# Redesigning an antibody Fv against an XRE family regulator

A lone tyrosine sat on a strand of the binding site, among aliphatic, polar and charged side chains. It belonged to the target, an XRE family transcriptional regulator from Actinomadura. Structures and binding changes alike came from a computer model, with nothing measured at the bench.

Target sequence: MPCIFLLKFRRVARMASRITHGPAIKAIRKALGIRQDALAQQVGISKSYLSRIENAVEVPELNATTKRLADRLGVPLDAITYPVPDAALLQESA

Starting Fv: VH: QVQLVQSGAEVKKPGSSVKVSCKASGGSIYVYPFSWVRQAPGQGLEWMGGINPIFDVINYAQKFQGRVTITADESTSTAYMELSSLRSEDTAVYYCARAGLGSPVLIFWGQGTLVTVSS VL: DIQMTQSPSSLSASVGDRVTITCRASQSIESFLNWYQQKPGKAPKLLIYAGSKLQSGVPSRFSGSGSGTDFTLTISSLQPEDFATYYCQQDFTLPRTFGQGTKVEIK

Modelled complex:
């Protein structure tokens, strides 16, 4: 309770949410010469899922896979994510 | 609730072009994938292509490559589909549809736009 | 492209009947299979996604099963409002593809 409690009380203002920037992942992967299937395997996802992300057919919120992708590509997380206003995300949740 | 409102029915001559609009209500940011799906009279559904407006990523079905242009205007929350070199077999109802965040599934559909191509 | 084949193309059934519609993909699509209902003059309505997950607001008499290449939509007790055409559709890879449809007529 205390550690989770501390984290909750440090968030006074709403932060902008971030989504996975699939086209940035694709561009960086191609520039590094990494095969799509190889990247997918290295981060523990299917090639088909990585393809849907890269083509922006599926737009995940920032998640553990996004973090593994940034790590494998050797880039900051901000290089492969995009900020969105919380209002846009709240419309989906409602 | 999210609503997709499409432009009105059109009657076109062969060889012309048509541009159908799809306006999304309630959103200020176009982070969601949109698709265009058509249905000829008495026939099934056929995916034509889609766009992610915020990233400006466009994917076309091979059948329509070269004749279809899909665009979006983030400032008006409106997606567009333009089909050129129209033929009688392009007579169909054209639907726009939107996915949710983090999902490829097309959940929200416009009311459809009838395009009739006749000589 | 992944071809989606539905069976049957049409059927007639009575209120209360159990109705089963099948969909076969030309290659594995894992569980990336959706089912839509379409009534005349209306846009398609999502019923089932990810092979078996029931969309919010859809009656529990609708269910989906299957994975890989073979999928089934079941209506456990057909109601008068279930008169419609049903489509399967895959989201596994582009292009998105639909089955040819199954028209369900109430006797």
């Amino acid at each position: 309770m205390p550690c989770i409690f501390l984290l909750k009380f440090r968030r006074v203002a709403r932060m902008a949410s971030r989504i996975t920037h699939g086209p940035a992942i694709k561009a960086i992967r191609k520039a590094l010469g990494i095969r799509q299937d190889a990247l997918a395997q290295q981060v523990g996802i299917s090639k088909s899922y990585l393809s849907r992300i890269e083509n922006a057919v599926e737009v995940p919120e920032l998640n553990a896979t996004t973090k593994r992708l940034a790590d494998r590509l050797g880039v900051p997380l901000d290089a492969i994510t995009y900020p969105v206003p919380d209002a846009a995300l709240l419309q989906e949740s409602a | 609730q999210v609503q997709l409102v499409q432009s009105g029915a059109e009657v076109k001559k062969p060889g012309s072009s048509v541009k159908v609009s799809c306006k999304a209500s309630g959103g200020s940011i176009y982070v969601y994938p949109f698709s265009w799906v058509r249905q000829a009279p008495g026939q099934g559904l056929e995916w034509m292509g889609g766009i992610n407006p915020i990233f400006d990523v466009i994917n076309y079905a091979q059948k329509f490559q070269g004749r279809v242009t899909i665009t979006a205007d983030e400032s008006t929350s409106t997606a567009y589909m333009e089909l050129s070199s129209l033929r009688s077999e392009d007579t169909a109802v054209y639907y726009c549809a939107r996915a949710g965040l983090g999902s490829p599934v097309l959940i929200f559909w416009g009311q459809g736009t009838l395009v009739t191509v006749s000589s | 492209d992944i071809q989606m084949t539905q069976s049957p193309s049409s059927l007639s059934a009575s209120v209360g009947d159990r109705v089963t519609i099948t969909c076969r993909a030309s290659q594995s699509i894992e569980s990336f299979l959706n089912w839509y209902q379409q009534k005349p003059g209306k846009a398609p309505k999502l019923l089932i996604y990810a092979g078996s997950k029931l969309q919010s607001g859809v009656p529990s008499r609708f269910s989906g099963s299957g994975s890989g290449t073979d999928f089934t939509l079941t209506i456990s007790s057909l109601q008068p409002e279930d008169f419609a055409t049903y489509y399967c559709q895959q989201d596994f890879t582009l292009p998105r593809t639909f089955g040819q449809g199954t028209k369900v007529e109430i006797k």

The prefixes H: and L: mark the binder's heavy and light chains, and unprefixed residues are the target's. Numbering is sequential along each chain.

In the starting design, the first baseline, H:Phe55 of CDR-H2 lay against Ile19, His21, Pro23 and Tyr82. In CDR-H3, H:Arg98 formed a salt bridge with Glu92, and H:Gly102 made a backbone hydrogen bond with Val59. L:Phe32 and L:Phe92 met Arg52.

## Round 1

H:L101F and H:S103N left predicted binding essentially unchanged. The leucine had touched Glu61, and the larger phenylalanine also reached Ile19, Leu89 and Glu92. H:Asn103 only grazed Val57 and Glu58, as the serine had. The wider contact brought no net benefit, and neither change was kept.

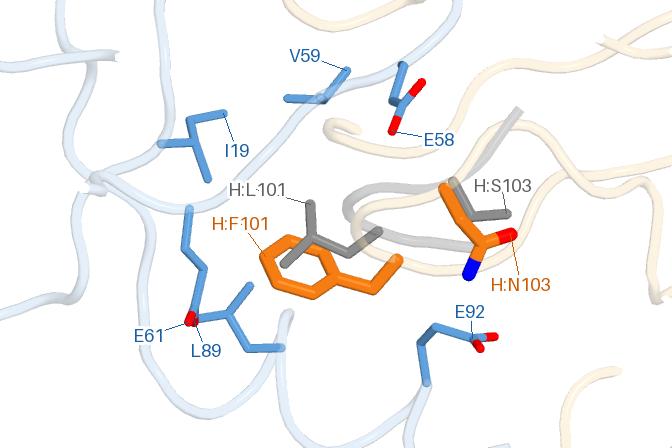
H:L101F and H:S103N near Ile19, Glu58, Glu61 and Leu89, with old side chains gray, new ones orange and target residues blue. Here and below, any dashes link polar atoms that lie close in one sampled model; the discussion ignores those that don't recur across predictions.

## Round 2

With H:G27Y, H:Y32W and L:E30K, computed binding went down. H:Tyr27 gained contact with Ala87 and Gln91, the ring at H:32 moved from Glu92 to Leu89, and L:Lys30 brushed Ser46 instead of Ser48. Leaving Glu92 may have cost more than the new packing returned, and the baseline stood.

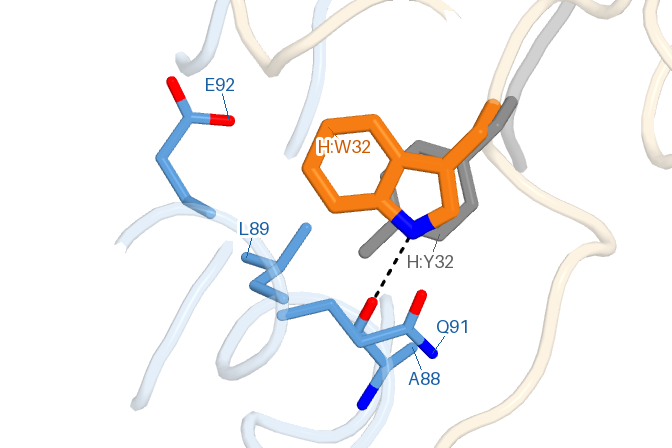
H:Y32W beside Ala88, Leu89, Gln91 and Glu92.

## Round 3

H:I107V and L:G51A made little difference to predicted binding. Neither position engaged the target consistently, before or after, and these conservative changes were set aside.

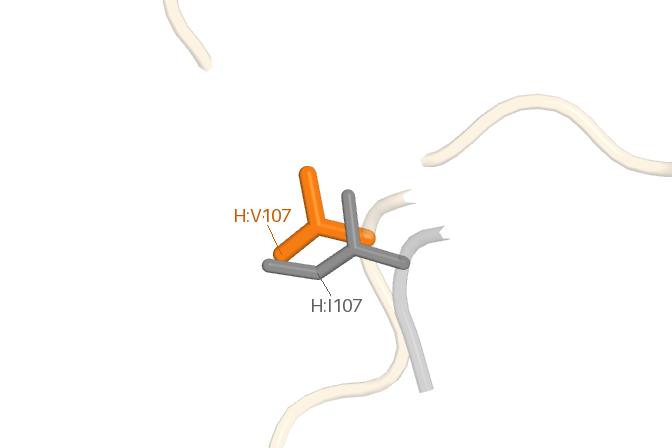
H:I107V, with no target residue near enough to draw.

## Round 4

H:G26A, H:I54Y and H:S103G gave a far poorer predicted binder, which the model could not place reliably. In the baseline, the H:Gly26 backbone had bonded to Gln91 and H:Ile54 had rested on Tyr82. A bulky tyrosine might have crowded Tyr82, or glycine might have loosened CDR-H3, but neither cause was isolated.

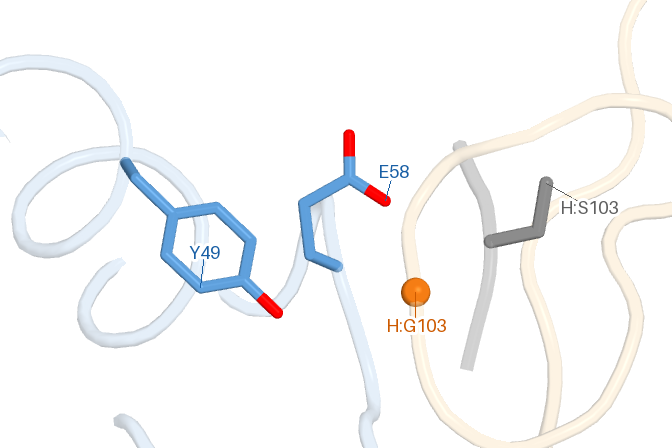
H:S103G near Tyr49 and Glu58.

## Round 5

H:S28V, H:N52L and H:I107V improved predicted binding and became the baseline. H:Val28 lightly touched Pro85, Ala87 and Gln91, where serine had made no lasting contact. H:Leu52 gave up the asparagine's hydrogen bond to the Ala56 backbone and only skimmed Ala56 and Val59.

The binder also shifted: H:Phe55 reached Val59 and H:Tyr32 bonded to Gln91, while H:Pro33 left Val57 and Val59. The gain may have come from this reseating, probably through the first two changes, since H:I107V had been part of a neutral pair in round 3.

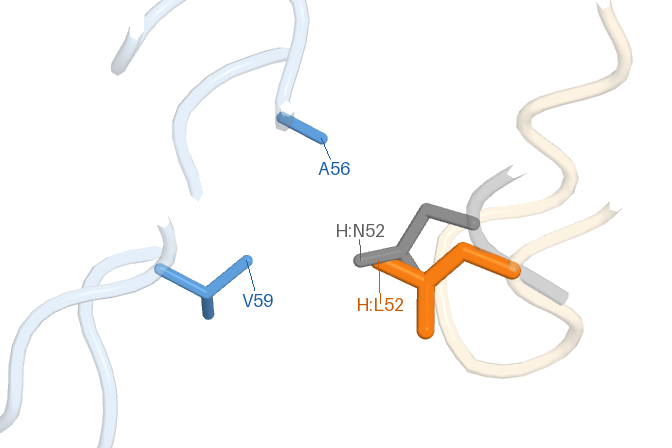
H:N52L beside Ala56 and Val59.

## Round 6

Predicted binding was reduced by H:V28S, H:Y30R and H:L52M. H:Arg30 exchanged the tyrosine's packing against Pro85 for a hydrogen bond to Tyr82, and H:Met52 settled on Val59. However, H:Ser28 grazed only Gln91, H:Phe55 lost Val59 and H:Tyr32 lost Gln91. Undoing these recent gains plausibly explained the decline.

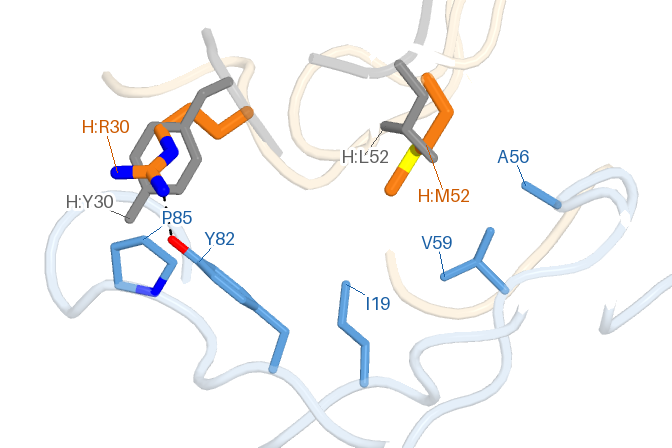
H:Y30R and H:L52M among Ala56, Val59, Tyr82 and Pro85.

## Round 7

After H:F55L, H:G100V and H:L101D, computed binding fell sharply. In a shifted pose, H:Leu55 kept Ile19, His21 and Tyr82 but missed Pro23 and Val59, which the ring had covered. H:Val100 held no stable contact, and H:Asp101 lost the leucine's hold on Val84 and Glu92. Reduced hydrophobic cover and repulsion from Glu92 were both possible causes.

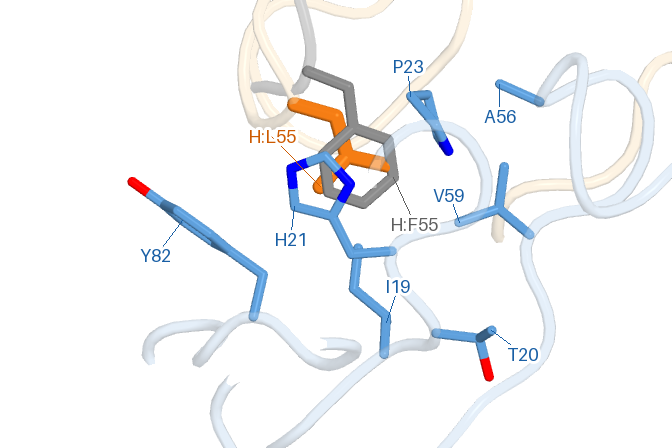
H:F55L amid Ile19, His21, Pro23, Val59 and Tyr82.

## Round 8

H:Y30R, H:V31I and H:L101I made the Fv much less likely to bind, by the model. H:Tyr30 and H:Val31 had leaned on Pro85, and H:Leu101 on Val84 and Glu92. The isoleucines may have fitted these surfaces poorly, but no dependable pose emerged to show it.

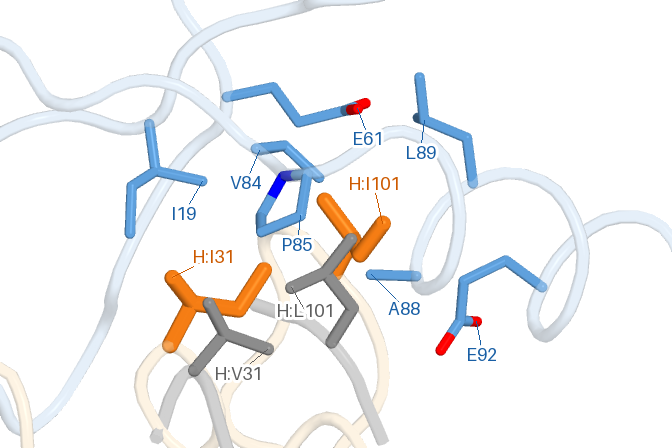
H:L101I and H:V31I near Ile19, Val84, Pro85 and Glu92.

## Round 9

H:Y32T, H:F55H and H:R98H were expected to reduce affinity greatly. The changes removed side chains that had bonded to Gln91 and Glu92 and put a more polar ring at the hydrophobic patch around Tyr82. Any of these could have mattered, and the variant's placement was too uncertain to separate them.

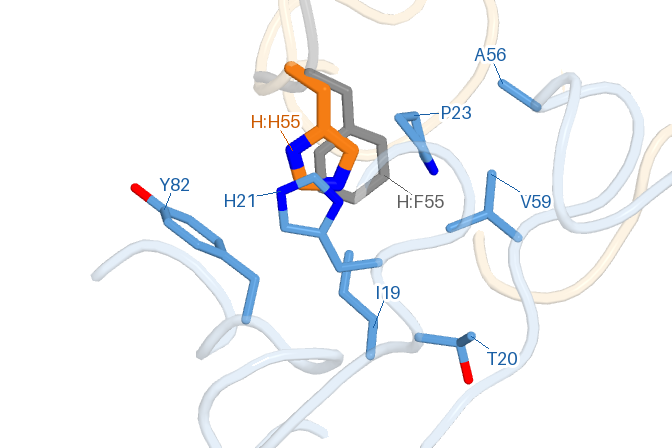
H:F55H facing Ile19, His21, Pro23 and Tyr82.

## Round 10

Computed binding dropped steeply with H:Y30L, H:R98H and H:P104Y, and no trustworthy complex was obtained. Histidine, shorter and mostly neutral, was unlikely to preserve the arginine's salt bridge to Glu92. Losing the H:Tyr30 ring on Pro85, or the rigid proline near Arg52 and Val57, may also have contributed.

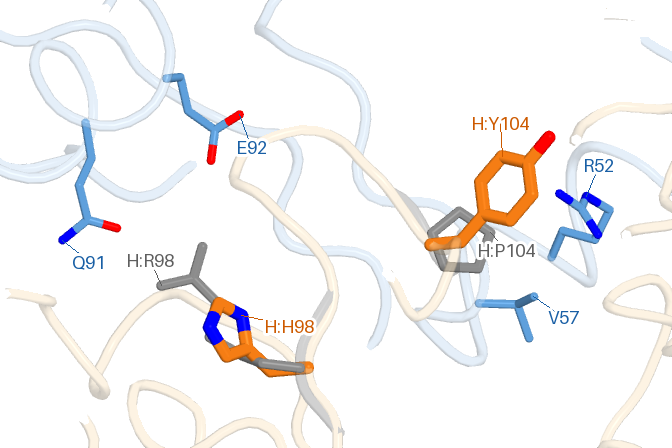
H:P104Y and H:R98H laid onto the baseline pose, near Arg52, Val57, Gln91 and Glu92.

## Round 11

H:L52M with L:D91S produced a poorer predicted binder. L:Ser91 lost the backbone hydrogen bond to Arg52. H:Met52 pressed more closely on Val59 than leucine had, while H:Phe55 left Ile19 and H:Tyr32 left Gln91. That last loss echoed round 6, suggesting that methionine altered the heavy chain's seating, although it was never tested alone.

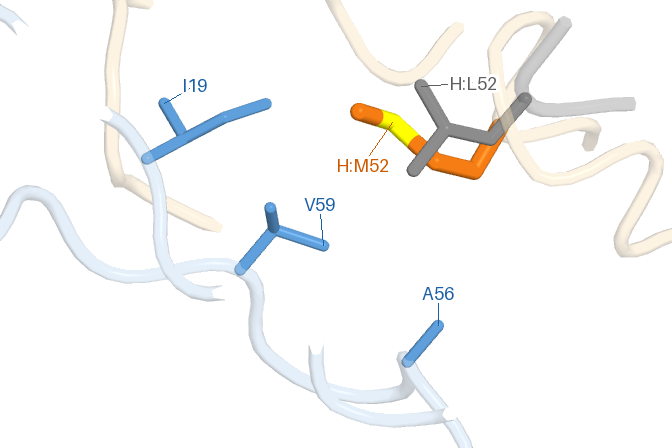
H:L52M beside Ile19, Ala56 and Val59.

## Round 12

H:L101D, H:G102D and L:F32H greatly reduced predicted binding, leaving no reliable pose. Aspartates replaced a leucine lying against Val84 and Glu92 and a glycine close to Val59, which could have caused repulsion and crowding. The phenylalanine resting on Arg52 was also gone.

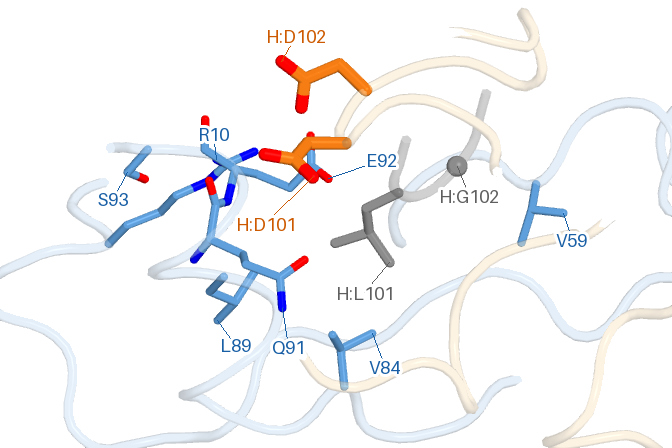
H:L101D and H:G102D overlaid on the baseline pose, near Val59, Val84, Leu89 and Glu92.

## Round 13

With H:G26K and L:S31K, computed binding went up, and both joined the baseline. H:Lys26 brushed Glu92 where glycine had brushed Gln91, L:31 remained without a regular partner, and H:Leu101 lost its backbone bond to Glu92. Added positive charge may have suited the site's glutamates, but the contacts did not explain the gain.

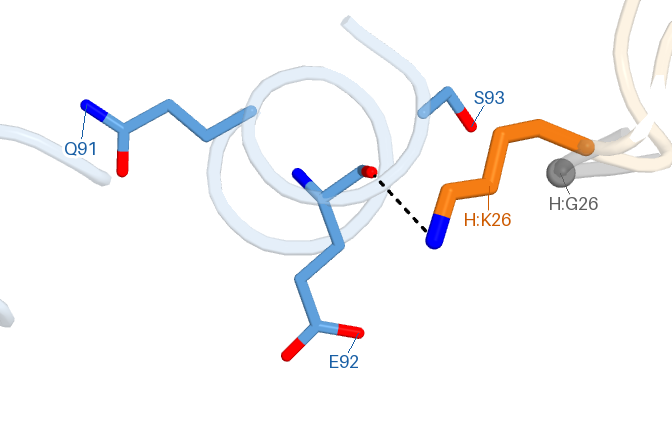
H:G26K near Gln91, Glu92 and Ser93.

## Round 14

H:Y30I and H:R98G yielded a much poorer predicted binder. H:Ile30 lost the tyrosine's contact with Pro85, H:Phe55 left Val59, and L:Phe92 no longer packed against Arg52. H:Arg98 had no persistent target contact by this stage, so any cost of removing it was probably indirect, perhaps through loop shape or charge.

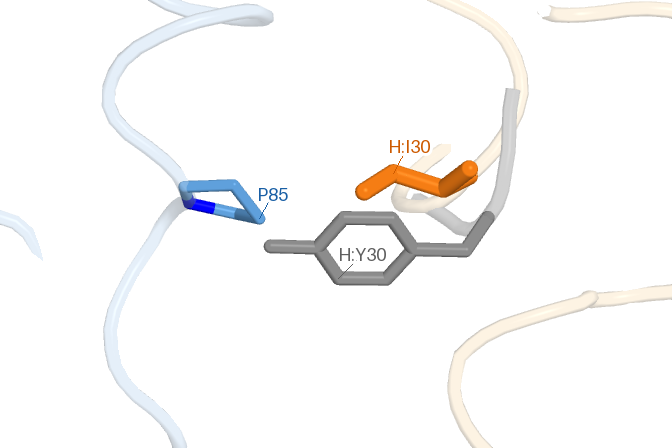
H:Y30I beside Pro85.

## Round 15

H:K26G, H:Y30R and L:L94K sent computed binding far down. H:Gly26 grazed Gln91 instead of Glu92, H:Arg30 left Pro85 for a faint touch on Tyr82, and L:Lys94 stayed on Val57 like the leucine. The more telling losses seemed to lie elsewhere: H:Phe55 left Val59 and Tyr82, and H:Gly102 lost its backbone bond to Val59.

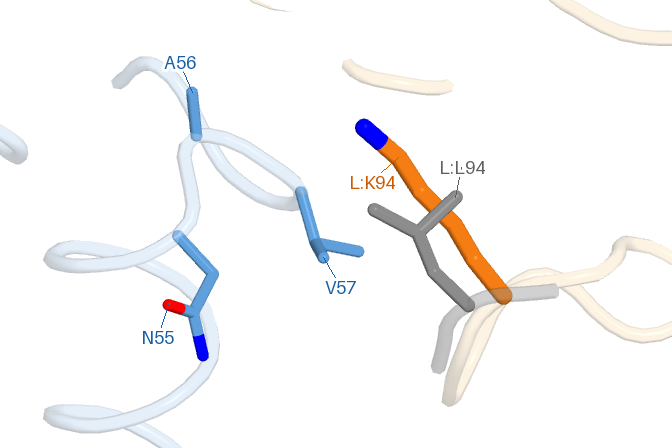
L:L94K near Asn55, Ala56 and Val57.

## Round 16

H:Y30R, L:L94K and L:P95T were expected to enhance affinity and were kept. H:Arg30 traded packing on Pro85 for light contact with Tyr82 and Pro85. L:Lys94 lay against Asn55 rather than Val57, despite the like charge of Lys26 nearby, and L:95 stayed off the target.

This variant differed from that of round 15 only in retaining H:Lys26 and adding L:Thr95, so one or both accounted for the reversal. Removing the proline may have let CDR-L3 accommodate its new lysine.

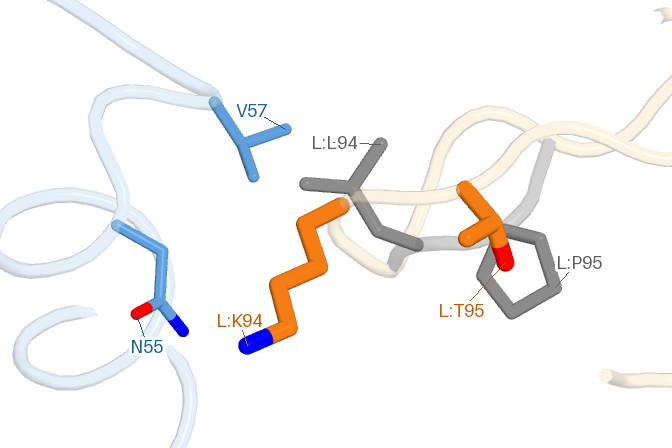
L:L94K and L:P95T beside Asn55 and Val57.

## The resulting design

Round 16 gave the best design overall: VH: QVQLVQSGAEVKKPGSSVKVSCKASKGVIRVYPFSWVRQAPGQGLEWMGGILPIFDVINYAQKFQGRVTITADESTSTAYMELSSLRSEDTAVYYCARAGLGSPVLVFWGQGTLVTVSS VL: DIQMTQSPSSLSASVGDRVTITCRASQSIEKFLNWYQQKPGKAPKLLIYAGSKLQSGVPSRFSGSGSGTDFTLTISSLQPEDFATYYCQQDFTKTRTFGQGTKVEIK

It carried H:G26K, H:S28V, H:Y30R, H:N52L, H:I107V, L:S31K, L:L94K and L:P95T. It was a far better predicted binder than the start, with a confidently modelled interface.

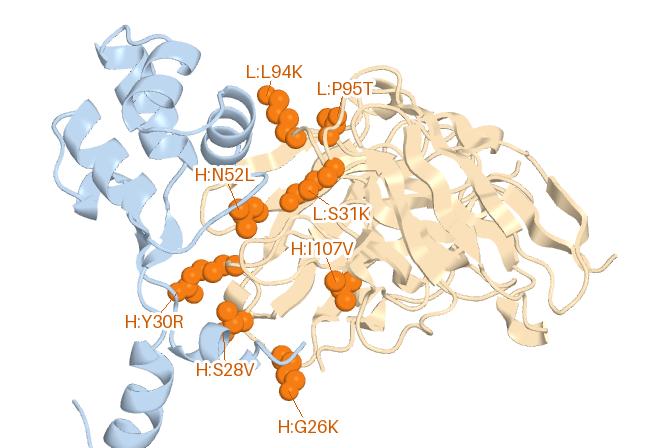
The whole final complex, with the target pale blue, the binder pale orange and side chains that differ from the start as orange spheres.

## What this target wants

Because changes always came in groups, preferences at single positions remained inferences. The predictions favored a broad nonpolar ring at H:55 across Ile19, His21, Pro23, Val59 and Tyr82, supported by aliphatic H:Ile54 and H:Leu52. In CDR-H3 they favored leucine at H:101 and glycine at H:102, whose backbone paired with Val59. Around Arg52, they favored aromatic L:Phe32 and L:Phe92, with backbone bonds from L:Asp91 and L:Phe92. Along Pro85 to Glu92, the preferred design offered small hydrophobic side chains at H:28 and H:31, lysine at H:26 and a hydrogen-bonding tyrosine at H:32.

The predictions argued against combinations that put acids at H:101 or H:102, used methionine at H:52, or replaced H:Phe55 or H:Arg98. H:Arg30 and L:Lys94 were favored only alongside H:Lys26 and L:Thr95. Extra contact at a changed position was not enough to improve predicted binding, and often came with losses elsewhere in the interface.